Side-chain requirements of a minibinder against an ANTAR domain-containing protein

A helical surface that mixes hydrocarbon with charge poses a chemical problem: a binder must cover the nonpolar side chains while leaving the acidic ones access to water or a polar partner. The site on the ANTAR domain-containing protein from Jatrophihabitans was of this kind, and an 84-residue minibinder met it with its second and fourth helices. All structures and binding effects described here were computed, and only experiments could confirm them.

Target sequence: MDTNEMLELSQEFALLAAELHGDGDNQAALRRLVELAVKHVEGCGWASITAVRGGQGHSVAISDEVAQQVDDLQYKFGEGPCMAAAENASDYLLFDITDEPRWPRFTEAAAEQTPVRSVLAFQLAAGRAVALNLYADQRGAFSSDAIDTATIFAAQASCLIALNEAEDQATNLEAALESSRAIGVALGVLMSARKVTQEQAFALLRVASQNLHRKLRTVAAEVVETGTLPDLPEPKPAKTAEGSGSTRSTRSTAGAVSLDVSTR

Starting binder sequence: SEEEREKLFEEYKEVVKEQAKEYKENGKSYKDFFINFQNEQGKEFFEKIKKQLKKELKDESDKKIFVILMKMKTKLFFFGLELL

Predicted starting complex, target first:
């Protein structure tokens, strides 16, 4: 690859980064990156990105169905260069899958079922169990020059994966904090409005959640928004008030709550 | 020399640290940080490193030098991202 190709590659990465501006789609960026890798890495026919969690792999991005097929064989057997690169913090080169002893069930199936004959796998983003996978239909397809180009793509992919993780962690934390905050505020509202302890207010939320078939945080959010517990369907008749004269007298209700309330 | 490259790298880590602090304090997104890092961040530093690498590795191709630069850029991005 000469100086013009390195300039072209830098321009492609700048365009990819620009696509993330504003409401850019991170998954689209990863897919475009694997497509660019196929275009620029000499001999590469197909590419993908693998993530492994709990010993189970899945494809985060693919260039096409051949890449997915080769990935799926590795996931099926729980073995292969892409699984190993993701899990062992190492890079792997398979010069010829028909002469590769490390992952015999994968290589036997891949040689029989796919056009792939050589594989290059890079560990991405240390501690994340993610790999960039490059596949070729010729043995020995990945020259030193191709490996250098692929290394450039691995560096770029690592940055995108780290960006996605940072954004996902921030999003998950923000949602958890908002849910926890809503429950706490709802308890405070109920404690004040009903003159009850914190434990009693929590029981009210739990009963409402159960009776309305809604998540606790949803009921809490309504308490925060309205200042009251959501209206409940009448779970059962009030105690027989004596009709004494009354209209429904009880608030009293009290016991009232009531639902499957035998255990609180 | 390798010592000169390491000194430049450590100096630039301080620049990255200040940039990450600025982004965090101003509430700028992780995407904005990445975009800046891809396009504008550290052009002068990377030209200095490129020049030094060409002297030390005069038999190496421009592509090999570019690979080294991209690996350094990735390390600096991770360093900055962790500070956000």
């Amino acid at each position: 690859m000469d100086t013009n190709e390195m300039l072209e590659l830098s321009q492609e990465f700048a365009l990819l980064a620009a696509e993330l501006h504003g409401d850019g789609d991170n998954q689209a960026a990863l897919r475009r990156l694997v497509e660019l890798a196929v275009k620029h890495v000499e001999g590469c026919g197909w590419a993908s990105i693998t993530a492994v969690r709990g010993g189970q792999g899945h494809s985060v991005a693919i260039s096409d169905e051949v890449a997915q097929q080769v990935d799926d064989l590795q996931y099926k057997f729980g073995e292969g260069p892409c699984m190993a690169a993701a899990e062992n913090a190492s890079d792997y080169l398979l010069f010829d899958i028909t002469d590769e002893p490390r992952w015999p069930r994968f290589t036997e199936a891949a040689a029989e079922q796919t056009p792939v004959r050589s594989v290059l796998a890079f560990q991405l983003a240390a501690g994340r169990a993610v790999a960039l996978n490059l596949y070729a239909d010729q043995r020995g397809a990945f020259s030193s020059d191709a490996i250098d180009t692929a290394t450039i793509f691995a560096a770029q992919a690592s940055c995108l994966i780290a960006l996605n993780e940072a954004e996902d962690q921030a999003t998950n934390l923000e949602a958890a904090l908002e849910s926890s905050r809503a429950i706490g505020v709802a308890l405070g509202v109920l404690m004040s409005a009903r003159k009850v302890t914190q434990e009693q207010a929590f029981a009210l939320l739990r009963v409402a959640s159960q009776n309305l078939h809604r998540k606790l945080r949803t009921v809490a959010a309504e308490v925060v928004e309205t200042g009251t517990l959501p209206d409940l369907p009448e779970p059962k008749p009030a105690k027989t008030a004596e009709g004494s004269g009354s209209t429904r007298s009880t608030r009293s209700t009290a016991g009232a709550v009531s639902l499957d309330v035998s255990t609180r | 020399s390798e010592e000169e490259r390491e000194k430049l790298f450590e100096e630039y880590k301080e620049v990255v640290k200040e940039q990450a602090k600025e982004y965090k304090e101003n509430g700028k997104s992780y995407k904005d940080f990445f975009i800046n890092f891809q396009n504008e961040q550290g052009k002068e530093f990377f030209e200095k490193i490129k020049k030094q690498l060409k002297k030390e590795l005069k038999d190496e191709s421009d592509k090999k030098i570019f690979v080294i630069l991209m690996k350094m850029k990735t390390k600096l991005f991770f360093f900055g991202l962790e500070l956000l």

In round one, the binder edits Ile35 to His, Lys63 to His, Phe66 to Gln and Met70 to Leu greatly reduced predicted binding. Ile35 had rested on target Ala17 and His21, Lys63 had paired with target Asp145, and Phe66 and Met70 had covered target Ile152. The variant could not be placed reliably. Lost nonpolar packing was a plausible cause, though no single edit could be blamed.

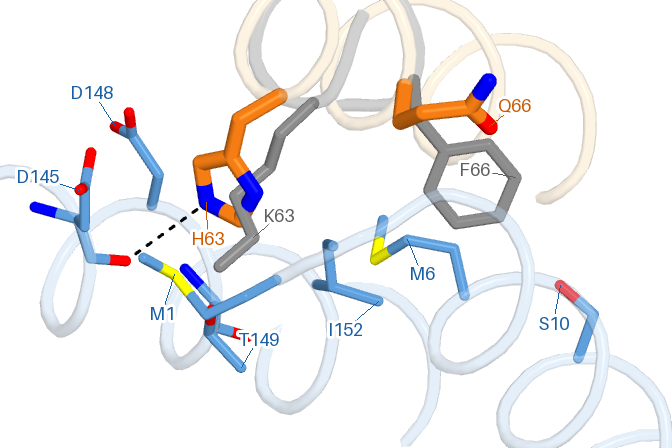
Lys63 to His and Phe66 to Gln near target Met6, Asp145 and Ile152, with old side chains gray, new ones orange and target residues blue. Dashes in these pictures mark polar contacts in a single prediction; a bond that most other predictions lack is treated as absent in the text.

Round two changed Phe34 to Trp, and predicted affinity was far lower. From the second helix, Phe34 had fitted among target Ala17, Leu20, Cys159, Leu160 and Leu163. Tryptophan made no lasting contact, and binder Tyr30 also lost its packing. This hydrophobic patch apparently suited the size and shape of a phenyl ring.

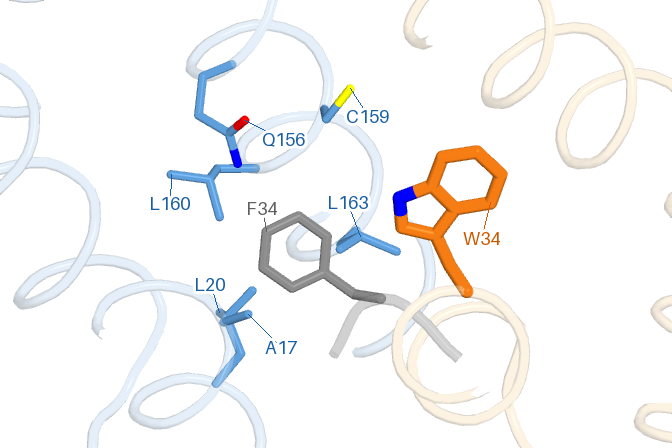
Phe34 to Trp, with target Ala17, Leu20, Cys159, Leu160 and Leu163.

Tyr30 to His, in round three, improved predicted binding and gave a new running best. Both rings, a turn away from binder Phe34, lay against target Ala166 and Glu167. A smaller polar ring may have suited the glutamate, but the contacts did not explain the gain.

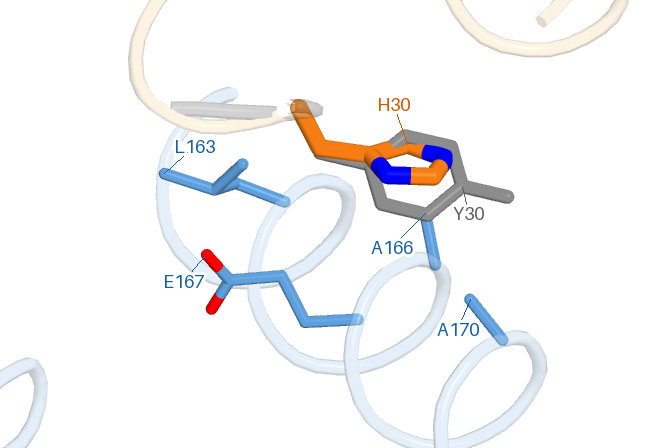
Tyr30 to His beside target Ala166 and Glu167.

Round four combined His30 to Phe, Lys31 to Tyr, Lys63 to Arg and Phe66 to Tyr, and was far inferior by the score. Lys31 had hydrogen-bonded to the backbone of target Gly24, and Lys63 to target Asp145 and Thr149. These polar links may have been disturbed, but no dependable complex emerged to show it.

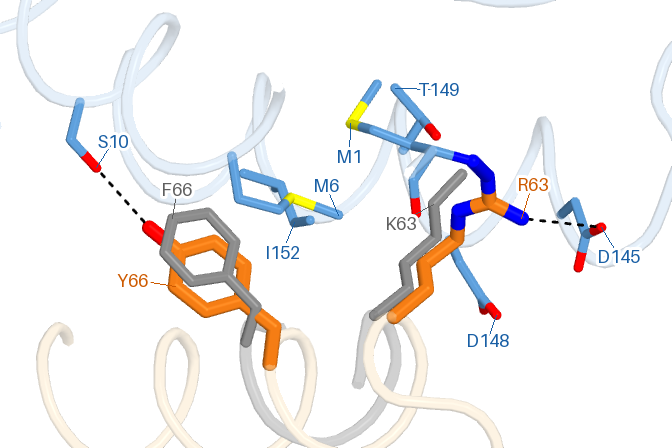
Lys63 to Arg and Phe66 to Tyr near target Met6, Asp145 and Thr149.

In round five, His30 to Gln, Gln38 to Glu, Thr74 to Ser and Phe78 to Gln were together computed to be favorable, and all were carried forward. Glu38 preserved the hydrogen bond to target Gln156, and Ser74 the one to the backbone of target Ala155. Gln30 still touched target Ala166, while Gln78 stayed on target Ala162 without reaching Ala125 or Ser158. Large rings thus seemed dispensable at positions 30 and 78, although the source of the gain was unresolved.

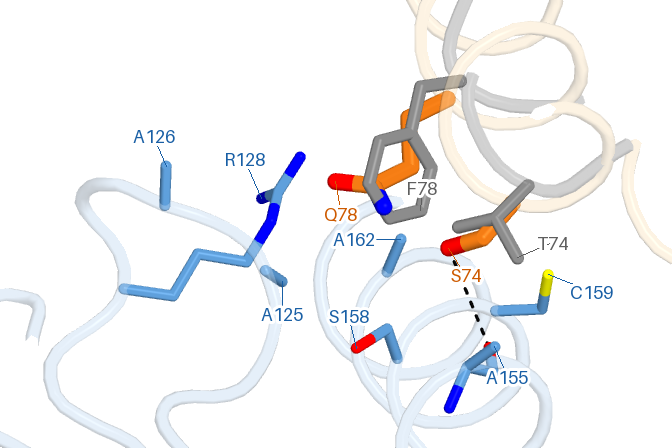
Phe78 to Gln and Thr74 to Ser, with target Ala155, Ser158 and Ala162.

Round six introduced Glu38 to Val, Phe77 to Tyr, Gln78 to Pro and Leu81 to Tyr, which were predicted to impair binding severely. The model left the binder's position uncertain. Valine could not supply the side-chain hydrogen bond to target Gln156, and proline may have distorted the fourth helix where it had faced target Ala162.

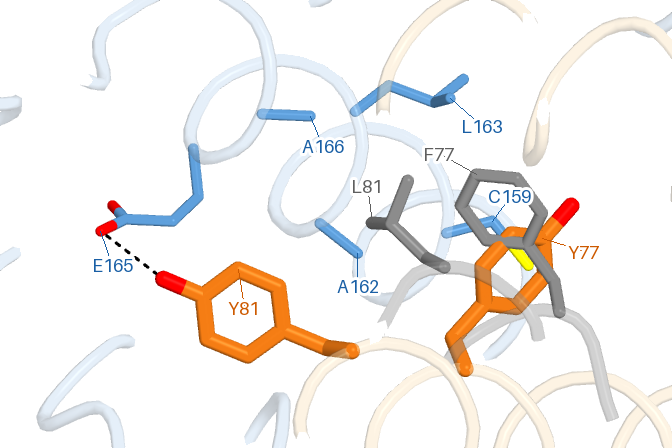
Leu81 to Tyr and Phe77 to Tyr near target Cys159, Ala162 and Ala166.

With Val67 to Arg in round seven, predicted affinity fell sharply. Valine had nestled against target Asp148, Thr151 and Ile152, whereas the variant had no credible placement. Despite the nearby aspartate, the space appeared to favor a compact nonpolar group over a long charged one.

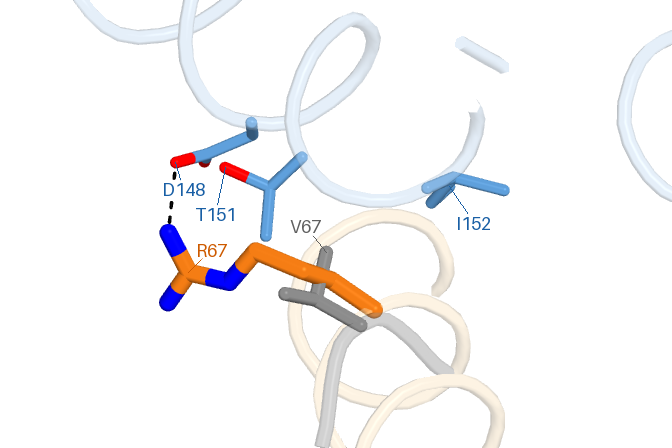
Val67 to Arg, with target Asp148, Thr151 and Ile152.

Lys31 to Arg, Glu38 to Val, Val67 to Thr and Phe77 to Leu made up round eight and were computed to be strongly unfavorable. No binding geometry was established. Possible costs included losing the bond to target Gln156 and bringing a hydroxyl to the place where Val67 had met target Ile152.

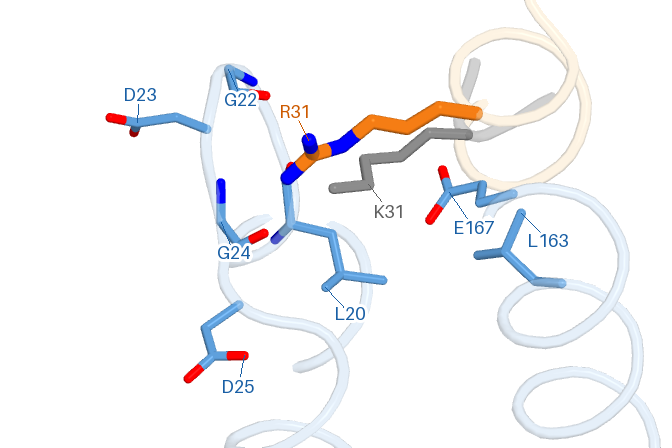
Lys31 to Arg, overlaid on the earlier design's pose, near target Leu20, Gly24 and Glu167.

Round nine brought Glu38 to Ser, Phe66 to Met, Ser74 to Trp and Glu82 to Ile, and predicted binding was much reduced. Glu82 had made no consistent contact, but Ser74 had sat against the target backbone at Ala155, where an indole might have been too bulky. The complex was too uncertain to confirm this.

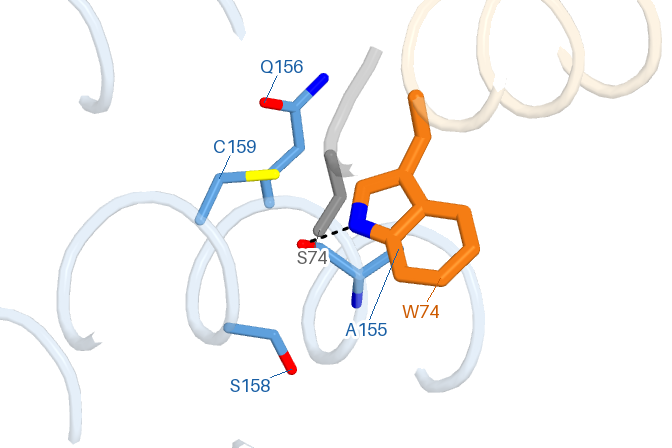
Ser74 to Trp beside target Ala155, Gln156 and Cys159.

In round ten, Leu81 to His was far inferior by the score. Near the end of the fourth helix, leucine had covered target Ala162 and Ala166. Histidine retained only Ala162, and binder Glu38 lost its bond to target Gln156. The alanine methyl groups probably preferred an aliphatic partner to a polar ring.

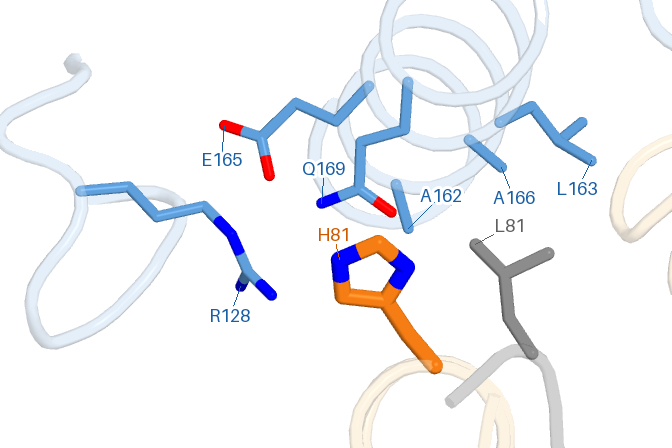
Leu81 to His, with target Ala162, Leu163 and Ala166.

Round eleven joined Lys31 to Tyr, Lys64 to Asn, Phe77 to Tyr and Gln78 to Tyr, giving much lower predicted affinity and no trustworthy arrangement of the chains. Neutral asparagine could not replace the salt bridge from Lys64 to target Asp148, though the added tyrosines may also have contributed.

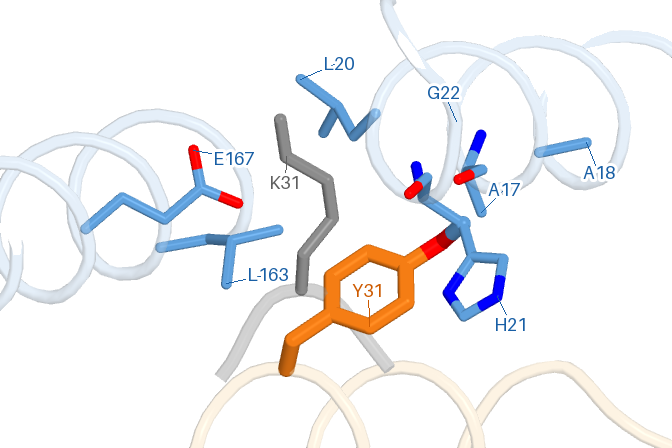
Lys31 to Tyr near target Leu20, Leu163 and Glu167.

The edits of round twelve, Gln30 to Tyr, Phe34 to Met, Asp62 to Ser and Phe77 to Tyr, were predicted to impair binding greatly. New contacts could not be assigned. Asp62 had only grazed target Met6, so a likelier cause was removal of the Phe34 ring from the patch around target Leu20 and Leu163.

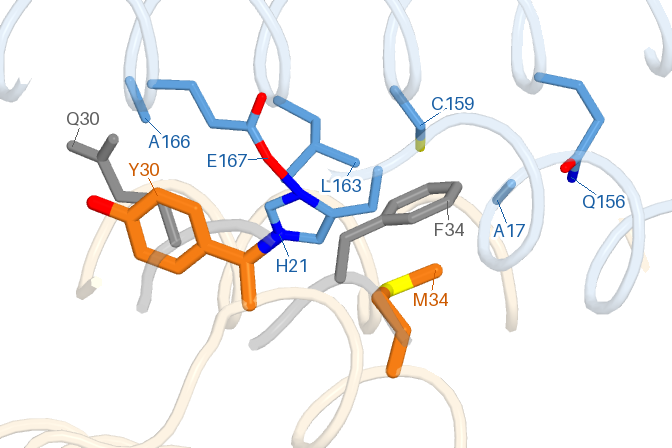
Phe34 to Met and Gln30 to Tyr, with target Ala17, Leu163 and Ala166.

In round thirteen, Lys63 to Arg, Phe66 to Lys, Lys71 to Arg and Ser74 to Lys were computed to be highly unfavorable. The binder sat differently, with Arg63 against target Phe95 and Lys74 in a salt bridge with target Asp91. Where Phe66 had covered target Met6 and Ile152, lysine merely brushed target Ser144. The new polar contacts apparently did not compensate for the original fit.

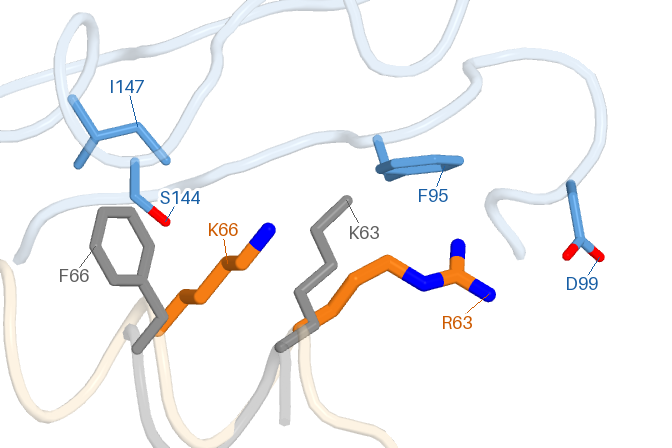
Lys63 to Arg and Phe66 to Lys near target Phe95 and Ser144, with the earlier binder overlaid on the variant's pose.

Round fourteen combined Gln30 to His, Lys43 to Gln, Glu47 to Lys and Lys63 to Phe; predicted affinity was higher, and this became the running best. Lys63 had formed salt bridges with target Glu5 and Asp145. Phenylalanine gave these up but reached target Met1 and Met6 while still lying on Asp145, Asp148 and Thr149. His30 regained contact with target Glu167. In the third helix, position 43 still only skimmed the target and position 47 made no regular contact. Packing against the methionines was a plausible benefit, but was never tested alone.

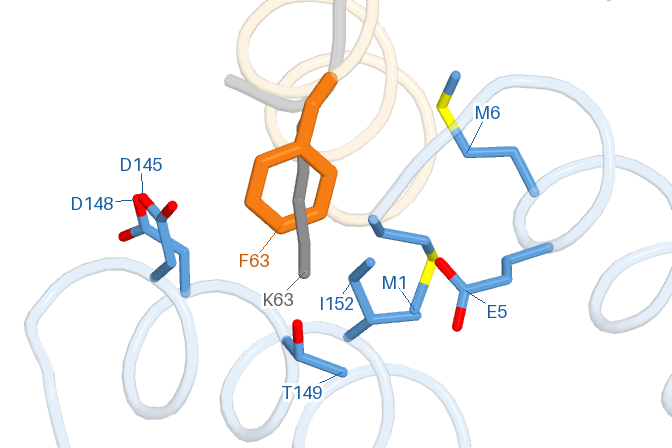
Lys63 to Phe, with target Met1, Met6, Asp145 and Thr149.

Phe77 to Glu, in round fifteen, sharply reduced predicted binding. Both side chains touched target Cys159, but the edit probably placed a poorly solvated charge on a nonpolar surface. Elsewhere, target Glu167 lost its packing with binder His30 and its salt bridge with binder Lys31.

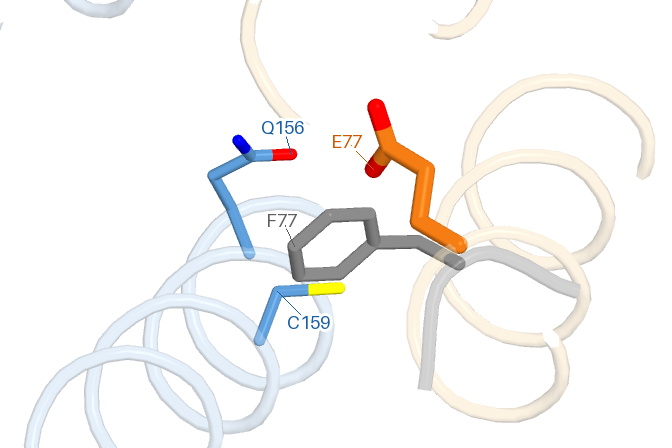
Phe77 to Glu beside target Gln156 and Cys159.

Round sixteen applied Phe34 to Ser, Ile35 to Ser, Glu38 to His and Met70 to Lys, and the result was far inferior by the score. No convincing complex was modelled. The serines removed hydrocarbon that had covered target Ala17, and lysine put a charge where Met70 had met target Phe13 and Ile152; either change could have been costly.

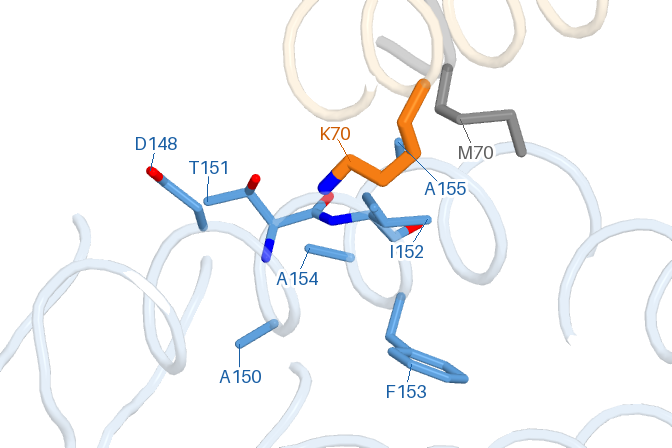
Met70 to Lys, overlaid on the earlier design's pose, near target Thr151, Ile152 and Ala155.

The best design overall came from round fourteen and was far superior to the start by the score. It carried Tyr30 to His, Gln38 to Glu, Lys43 to Gln, Glu47 to Lys, Lys63 to Phe, Thr74 to Ser and Phe78 to Gln.

Final binder sequence: SEEEREKLFEEYKEVVKEQAKEYKENGKSHKDFFINFENEQGQEFFKKIKKQLKKELKDESDFKIFVILMKMKSKLFQFGLELL

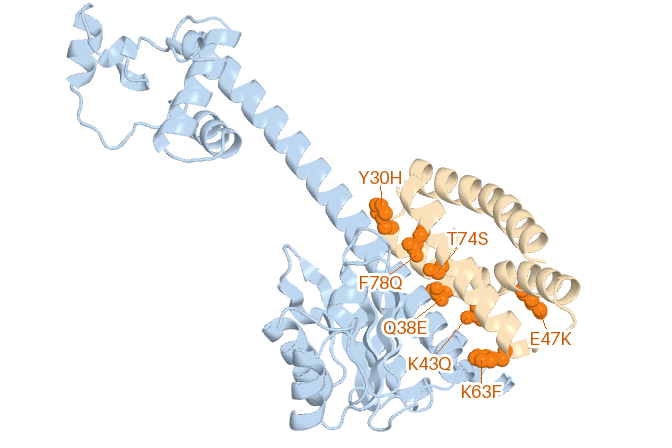
The whole final complex, with the target pale blue, the binder pale orange and side chains that differ from the start as orange spheres.

The predictions favored a closely fitted nonpolar interface. Single edits gave the clearest support for binder Phe34 in the patch around target Leu20 and Leu163, compact Val67 against target Ile152, Phe77 on target Cys159, and aliphatic Leu81 over target Ala162 and Ala166. Binder Ile35, Phe63, Phe66 and Met70 extended this surface, on the weaker evidence of combined edits.

Around that core, the predictions preferred histidine to tyrosine at binder position 30 and accepted glutamine at 78. The favored design kept hydrogen bonds through Glu38 and the small Ser74, and paired its Lys31 and Lys64 with target Glu167 and Asp148, respectively. The changes to avoid, by these predictions, were a larger ring at 34, charge at 67 or 77, a polar ring at 81 and, less certainly, bulk at 74 or proline within the fourth helix.